The target is a YkuS family protein from Sulfobacillus.

Target sequence: MTPKTIAVEDQLSPFEKALVDAGFRVIPLTEEALSQAQAIVVQGTDIHFLGMEDPMTLAPVINADGRTPADVVHEVERRLLRE

Starting minibinder sequence: SPSARLNMSADPGVYTVTALGRPVRVEVKSRNALEVTIGENTYQVLVNYRAGPKGPVWQAIVKRLKGKKPSEREKRIIREIAREHVLLVLQ

In silico complex, binder last:
């Protein structure tokens, strides 16, 4: 079984570690990551999710701002188990 | 505007459009990455997309590279540029 791949903005160290410990493959958030990632984790008020025009069939985007690593892991698991 | 649309391209390069009365410089880094400049502000725009039965399905992730975080008007501009890019890519 290939683990689910999570793209993480700027390699957010505590979030990256928590996701790896939960069994996810973590890669940096780059344009190449968009083809591989099943979920995307971003941080900061400067990052905006724009423009979903239809039901979400693309990788969900989770904002880590104001959340603990455990909260982010739970949200990633919740989003991916609903596939 | 029709004339502004004639400069847009999905291939790597730079184009300029007028959006909501603002001149906007767009650098196409790849089919999934744009660099958008409005005034003194520069944003990286990562775009994920596919064709769907009801039209394109897409998302954009916007990161500020330079200047201020986008105003509500600038967010609308960036969103429209991302949408038009997806339409060009998928035609």
């Amino acid at each position: 079984m290939t683990p689910k791949t999570i793209a993480v903005e700027d390699q957010l160290s505590p979030f990256e570690k928590a996701l790896v410990d939960a069994g996810f493959r973590v890669i940096p958030l780059t344009e190449e990551a968009l083809s591989q990632a099943q979920a995307i984790v971003v941080q900061g008020t400067d990052i905006h999710f724009l423009g979903m025009e239809d039901p979400m069939t693309l990788a969900p985007v989770i904002n880590a701002d104001g959340r603990t690593p455990a909260d982010v892991v739970h949200e990633v698991e919740r989003r991916l188990l609903r596939e | 505007s029709p004339s502004a649309r004639l400069n847009m391209s999905a291939d790597p390069g730079v184009y300029t459009v007028t959006a909501l009365g603002r001149p906007v410089r767009v650098e196409v880094k790849s089919r999934n990455a744009l660099e958008v400049t409005i005034g003194e502000n520069t944003y990286q725009v990562l775009v994920n997309y596919r064709a769907g039965p009801k039209g394109p399905v897409w998302q954009a992730i916007v990161k500020r590279l330079k200047g201020k975080k986008p105003s509500e008007r600038e967010k609308r501009i960036i969103r429209e540029i991302a949408r038009e890019h997806v339409l060009l890519v998928l035609q």

Every structure and binding outcome here is computed, and none has been measured.

## Trial 1: Val57Leu, Trp58Asp

Problem: What do Val57Leu and Trp58Asp do in the binder's fifth strand?

Solution: The pair is computed to be unfavorable. Leu57 keeps valine's contact with target Leu58 and adds target Glu53 and Thr57. But where tryptophan rested against target Gly51, aspartate only grazes the surface. Losing the broad ring may outweigh leucine's extra reach.

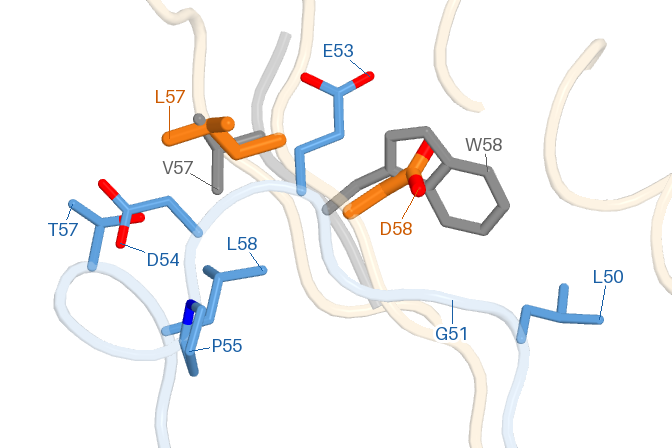
Trp58Asp and Val57Leu are shown near target Gly51, Thr57 and Leu58, with old side chains gray, new ones orange and target residues blue. The close-ups each come from a single predicted structure, whose polar contacts are dashed; the discussion ignores those that don't recur across predictions.

## Trial 2: Gln59Met, Arg64Val

Problem: How does the same strand take Gln59Met and Arg64Val?

Solution: By the model, this design is less likely to bind than the start. Methionine still meets target Leu58 but cannot make glutamine's hydrogen bond to the backbone of target Ala59. Valine gives up arginine's salt bridge with target Asp46. Either lost polar link could be responsible.

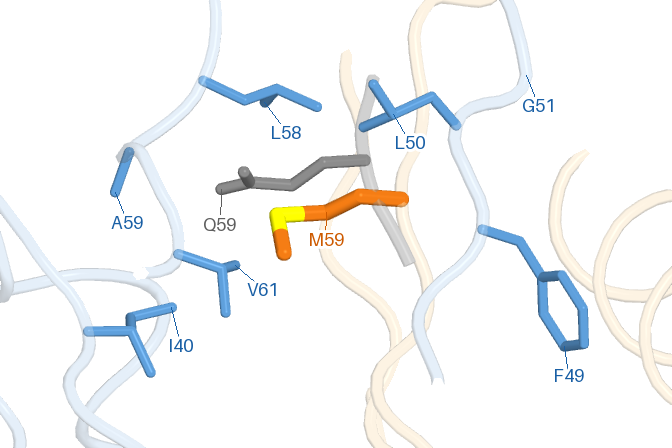
Gln59Met is shown with target Leu58 and Ala59.

## Trial 3: Ser30His, Pro70Ile

Problem: What follows from Ser30His in the second strand and Pro70Ile in a loop?

Solution: The pair is computed to be favorable, giving a new best design so far. Histidine lies against target Glu31, replacing serine's hydrogen bond. Isoleucine reaches target His48, where proline had no stable partner, and binder Asn32 now meets target Leu34. Added packing may explain the gain, though neither substitution is tested alone.

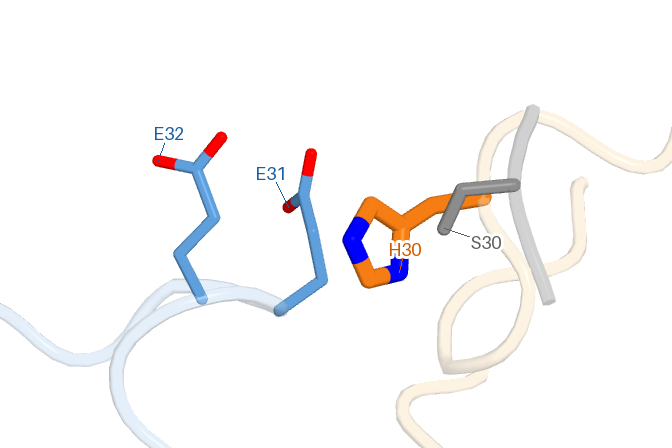
Ser30His appears beside target Glu31 and Glu32.

## Trial 4: Ala33Lys, Gly52Lys, Ile70Pro

Problem: What about Ala33Lys in the third strand, with Gly52Lys and the reversal Ile70Pro in loops?

Solution: Binding becomes more likely, by the model. Lys33 keeps alanine's contact with target Glu31 and adds a salt bridge. Lys52 hydrogen-bonds to target Thr57, where glycine made no lasting contact. Position 70 trades target His48 for Asp46, and binder Trp58 gains a backbone hydrogen bond with target Gly51 and contact with target Phe49.

The long lysines plausibly help by reaching polar partners, but the credit cannot be divided. The best design so far now carries His30, Lys33 and Lys52, with Pro70 restored.

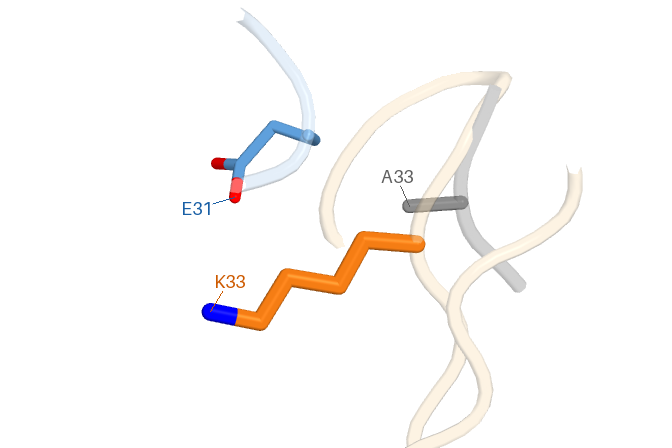
Ala33Lys is shown with target Glu31.

## Trial 5: Ala60Ser, Arg64Gln, Ile78Val

Problem: How do Ala60Ser and Arg64Gln in the fifth strand fare with Ile78Val in the helix?

Solution: They are computed to be strongly unfavorable. Position 60's backbone hydrogen bond moves from target Phe49 to Gly51, and position 64's from target Asp46 to Ile47. Val78 still touches target Phe49. The strand pairing seems disturbed, and binder Lys33 also loses its salt bridge.

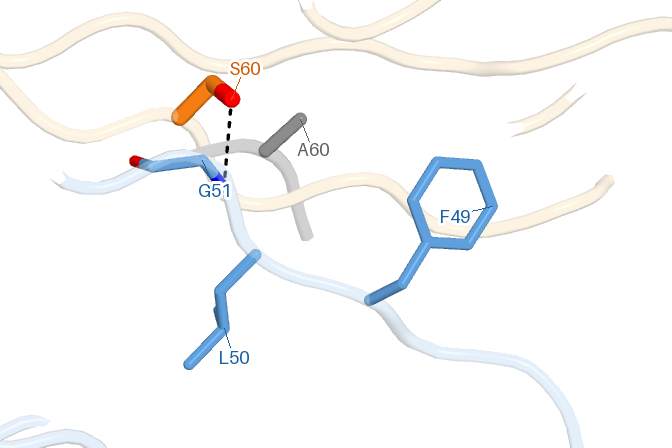
Ala60Ser appears with target Phe49, Leu50 and Gly51.

## Trial 6: Arg50Tyr, Val62Pro

Problem: What happens with Arg50Tyr in the fourth strand and Val62Pro in the fifth?

Solution: The model makes binding far less likely. Tyrosine keeps arginine's contacts with target Thr57 and Leu58. Proline still touches target Ile47 and Phe49 but loses valine's backbone hydrogen bonds to target Asp46 and Ile47. It has no backbone NH to donate, a likely handicap in strand pairing.

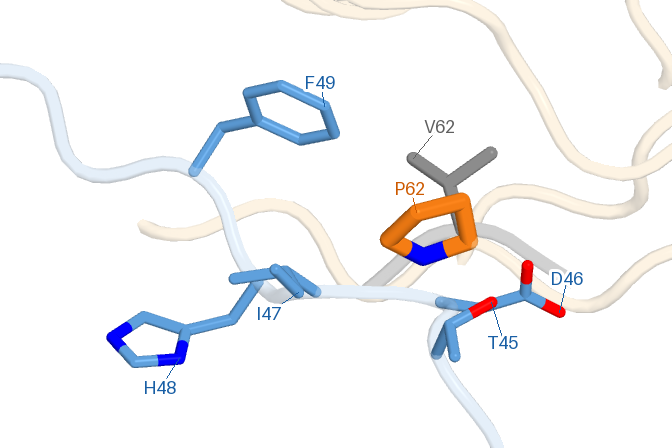
Val62Pro is shown with target Asp46, Ile47 and Phe49.

## Trial 7: His30Ser, Asn32Lys, Val57His

Problem: What if the reversal His30Ser joins Val57His and the loop substitution Asn32Lys?

Solution: The combination is computed to be unfavorable. Ser30 regains its hydrogen bond to target Glu31, and His57 forms one to target Thr57 while leaving target Leu58. However, position 32 loses contact with target Glu31, and binder Lys33 loses its salt bridge. The new bonds apparently do not cover those losses.

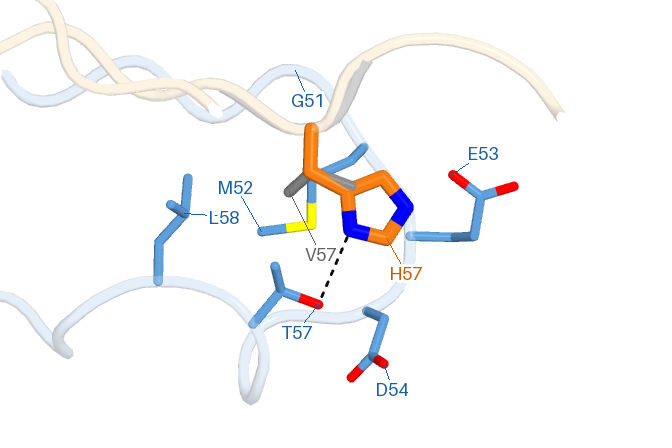
Val57His appears with target Met52, Thr57 and Leu58.

## Trial 8: Asn32Lys, Trp58Tyr

Problem: How does Asn32Lys fare alongside Trp58Tyr?

Solution: This design is less likely to bind, by the model. Tyrosine preserves the backbone bond to target Gly51 but lacks tryptophan's contact with target Phe49, perhaps because its ring is smaller. Lys32 again touches target Leu34 without target Glu31, so either substitution could carry the cost.

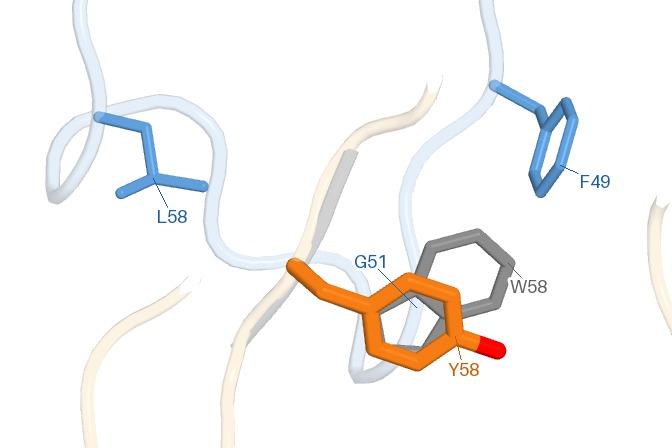
Trp58Tyr is shown with target Phe49, Gly51 and Leu58.

## Trial 9: Ala60Gly, Arg64Lys, Lys75Leu

Problem: What comes of Ala60Gly and Arg64Lys, plus Lys75Leu in the helix?

Solution: The set is computed to be highly unfavorable. Glycine loses alanine's packing against target Phe49, and its backbone pairs with target Leu50 instead. Leu75 exchanges target Ile47 and Phe49 for His48. Lys64 gains a salt bridge with target Asp46, which seems too little to offset the shifted strand.

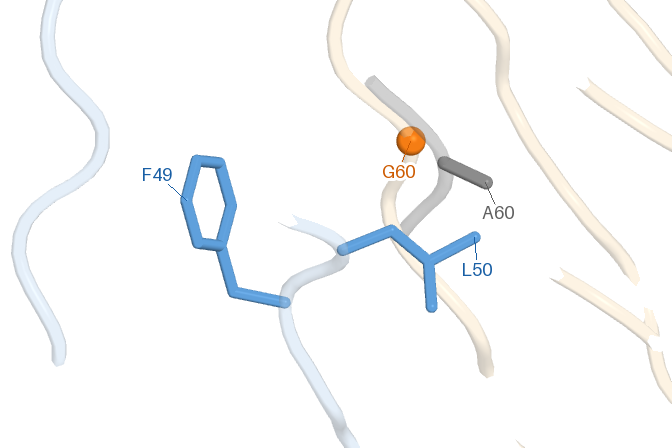
Ala60Gly appears beside target Phe49 and Leu50.

## Trial 10: Trp58Leu, Gln59Asn, Lys63His

Problem: How does the fifth strand respond to Trp58Leu, Gln59Asn and Lys63His?

Solution: By the model, binding is far less likely. Previously, Trp58 met target Phe49 and Gly51, Gln59 hydrogen-bonded to target His48 and Ala59, and Lys63 formed a salt bridge with target Glu9. Shorter side chains may miss these partners, but the binder cannot be placed reliably, so its new contacts are unknown.

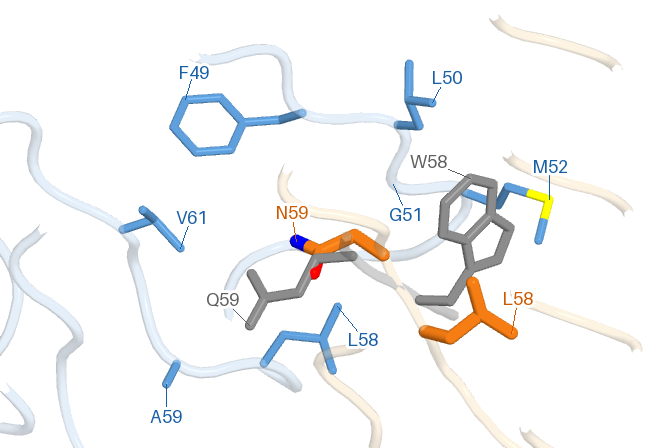
Gln59Asn and Trp58Leu are shown with target Phe49, Gly51 and Ala59.

## Trial 11: Ile61Val, Ile78Gln

Problem: What do Ile61Val in the fifth strand and Ile78Gln in the helix change?

Solution: They are computed to be unfavorable. Binder Ile61 nestled against target Ile40, Thr45 and Val61, whereas the smaller valine touches target Phe49. Gln78 swaps packing on target Phe49 for a hydrogen bond to target His48. A poorer hydrophobic fit is a plausible cause.

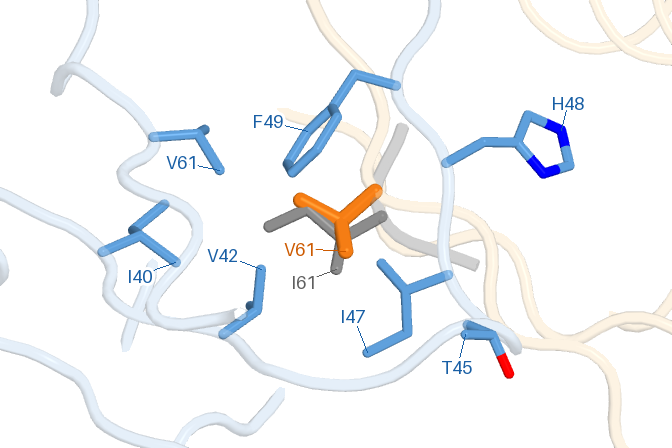
Ile61Val appears among target Ile40, Thr45, Phe49 and Val61.

## Trial 12: Asn7Asp, Lys33His, Tyr49Lys

Problem: What about Lys33His, with Asn7Asp in a loop and Tyr49Lys in the fourth strand?

Solution: The model rates this design less likely to bind. Histidine replaces the salt bridge to target Glu31 with a hydrogen bond, and being mostly neutral, it may suit that carboxylate less well. Before and after, binder position 7 has no stable contact and position 49 only brushes target Leu58.

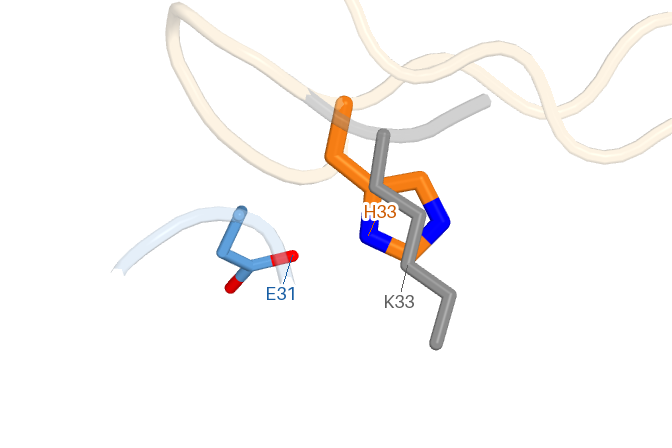
Lys33His is shown beside target Glu31.

## Trial 13: Asn48Asp, Tyr49Gln

Problem: How does the fourth strand take Asn48Asp and Tyr49Gln?

Solution: The pair is computed to be strongly unfavorable. Local contacts explain little: position 48 still meets target Leu34, and position 49 loses only a glancing touch on target Leu58. The cost may be indirect, since binder Asn32 loses its packing and binder Lys33 its salt bridge.

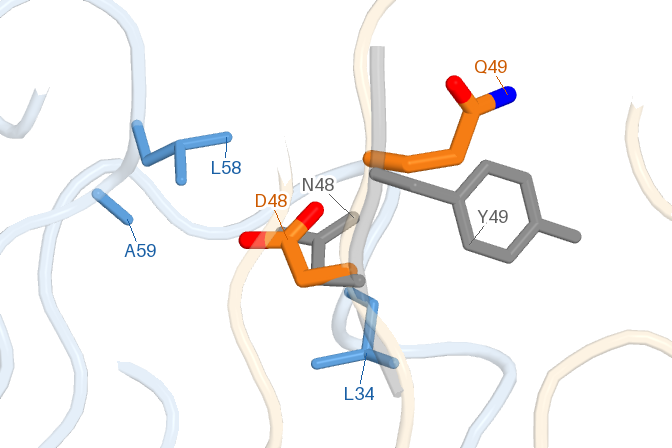
Asn48Asp and Tyr49Gln appear with target Leu34, Leu58 and Ala59.

## Trial 14: Arg50Phe, Val62His

Problem: What results from Arg50Phe with Val62His?

Solution: Binding is much less likely, by the model. Phenylalanine retains contact with target Thr57 and Leu58. Histidine bonds to the backbone of target Ile47 through its side chain, but valine's backbone pairing with target Asp46 and Ile47 is gone. As with proline, broken pairing may be the cause.

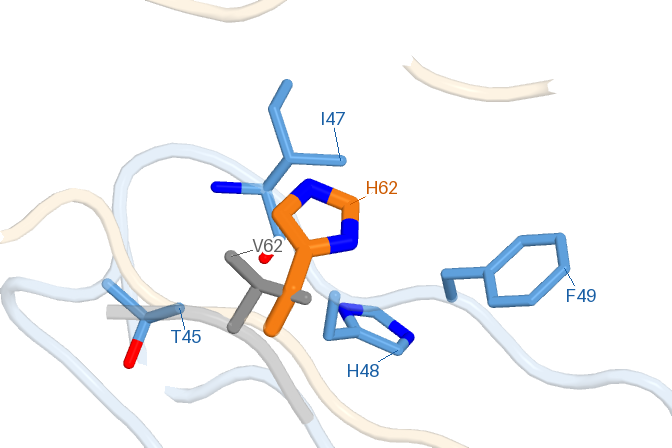
Val62His is shown with target Ile47, His48 and Phe49.

## Trial 15: Arg50Gln, Lys75Thr, Arg79Met

Problem: How does Arg50Gln combine with the helix substitutions Lys75Thr and Arg79Met?

Solution: Together they are computed to be unfavorable. Gln50 only skims target Thr57 and Leu58. Both helix positions let go of target Phe49, with position 75 also losing target Ile47 and position 79 its hydrogen bond to target Leu50. The long, basic originals probably reach the surface better.

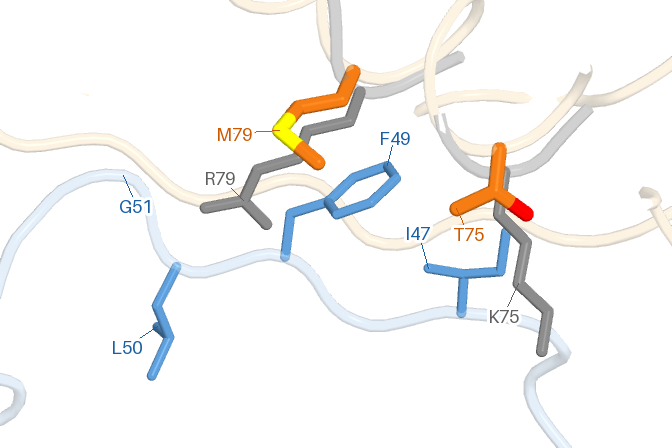
Arg79Met and Lys75Thr appear with target Ile47, Phe49 and Leu50.

## Trial 16: His30Glu, Arg50Leu

Problem: What is the effect of His30Glu and Arg50Leu?

Solution: By the model, the design is far less likely to bind. Where histidine lay against target Glu31, glutamate brings a like charge, and binder Lys33 loses its salt bridge. Repulsion is a likely contributor, though Leu50 also gives up target Thr57.

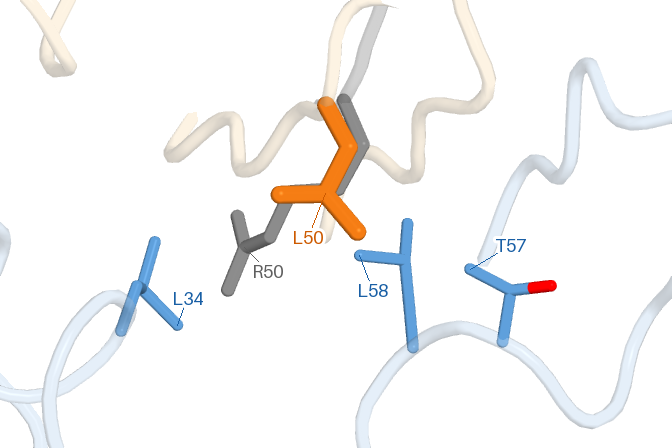
Arg50Leu is shown with target Leu34, Thr57 and Leu58.

## Trial 17: Lys33Leu, Ala60Val

Problem: How do Lys33Leu and Ala60Val fare?

Solution: This pair is computed to be highly unfavorable. Leucine loses the charge pairing with target Glu31 and finds no stable partner. Valine shifts position 60's packing and backbone bond from target Phe49 to Leu50. Serine and glycine also changed partners, suggesting that alanine fits this strand alignment particularly well.

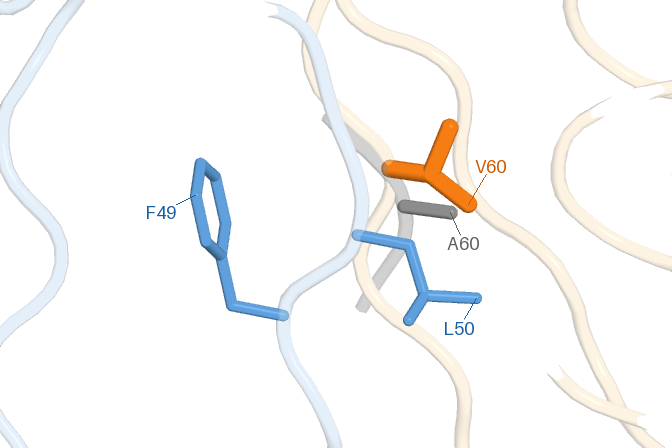
Ala60Val appears beside target Phe49 and Leu50.

## Trial 18: Lys52Ile, Pro70Arg

Problem: What do the loop substitutions Lys52Ile and Pro70Arg do?

Solution: They make binding less likely, by the model. Isoleucine cannot supply lysine's hydrogen bond to target Thr57, and position 70 moves from target Asp46 to Ile47. Binder Trp58 and Ala60 also stop packing against target Phe49, so the disturbance may spread beyond the loops.

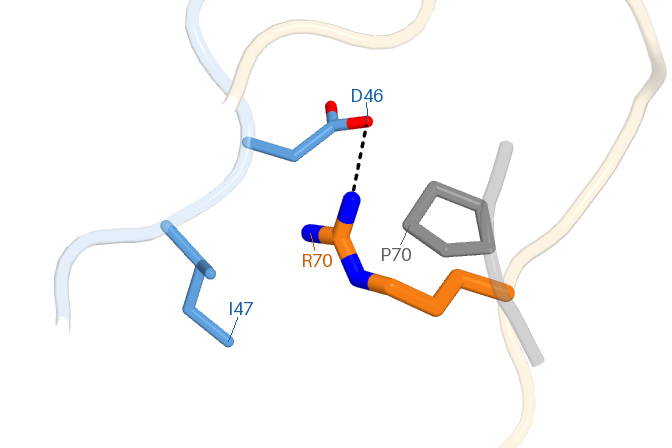
Pro70Arg is shown with target Asp46 and Ile47.

## What this target wants

The overall best design comes from trial 4. It carries Ser30His, Ala33Lys and Gly52Lys, has a confidently predicted interface, and is far more likely to bind than the start, by the model.

Final sequence: SPSARLNMSADPGVYTVTALGRPVRVEVKHRNKLEVTIGENTYQVLVNYRAKPKGPVWQAIVKRLKGKKPSEREKRIIREIAREHVLLVLQ

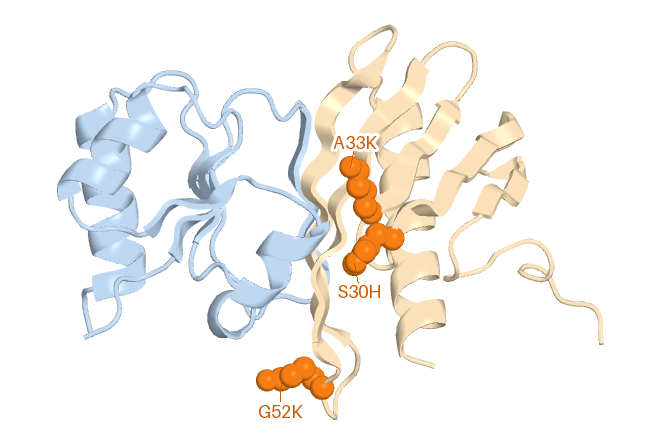
The whole complex is shown with the target pale blue, the binder pale orange and the side chains that differ from the start as orange spheres.

The predictions favor a binder strand that pairs with the target's Asp46 to Gly51 stretch. On the binder, that means a large aromatic at 58, alanine at 60, and branched hydrophobic residues at 61 and 62 (isoleucine and valine). Binder Gln59 adds hydrogen bonds and Lys63 pairs with target Glu9, while the binder's Lys75, Ile78 and Arg79 cover target Phe49.

Around target Glu31, they favor histidine at binder position 30, asparagine at 32 and a positive charge at 33. Near target Thr57 and Leu58, they favor the binder's long Arg50 and Lys52 beside a compact Val57.

Because substitutions came in groups, these preferences are inferences. The predictions argue against negative charge beside target Glu31, trimming the side chains around target Phe49, and anything that shifts or breaks the strand pairing, even if it adds a contact elsewhere.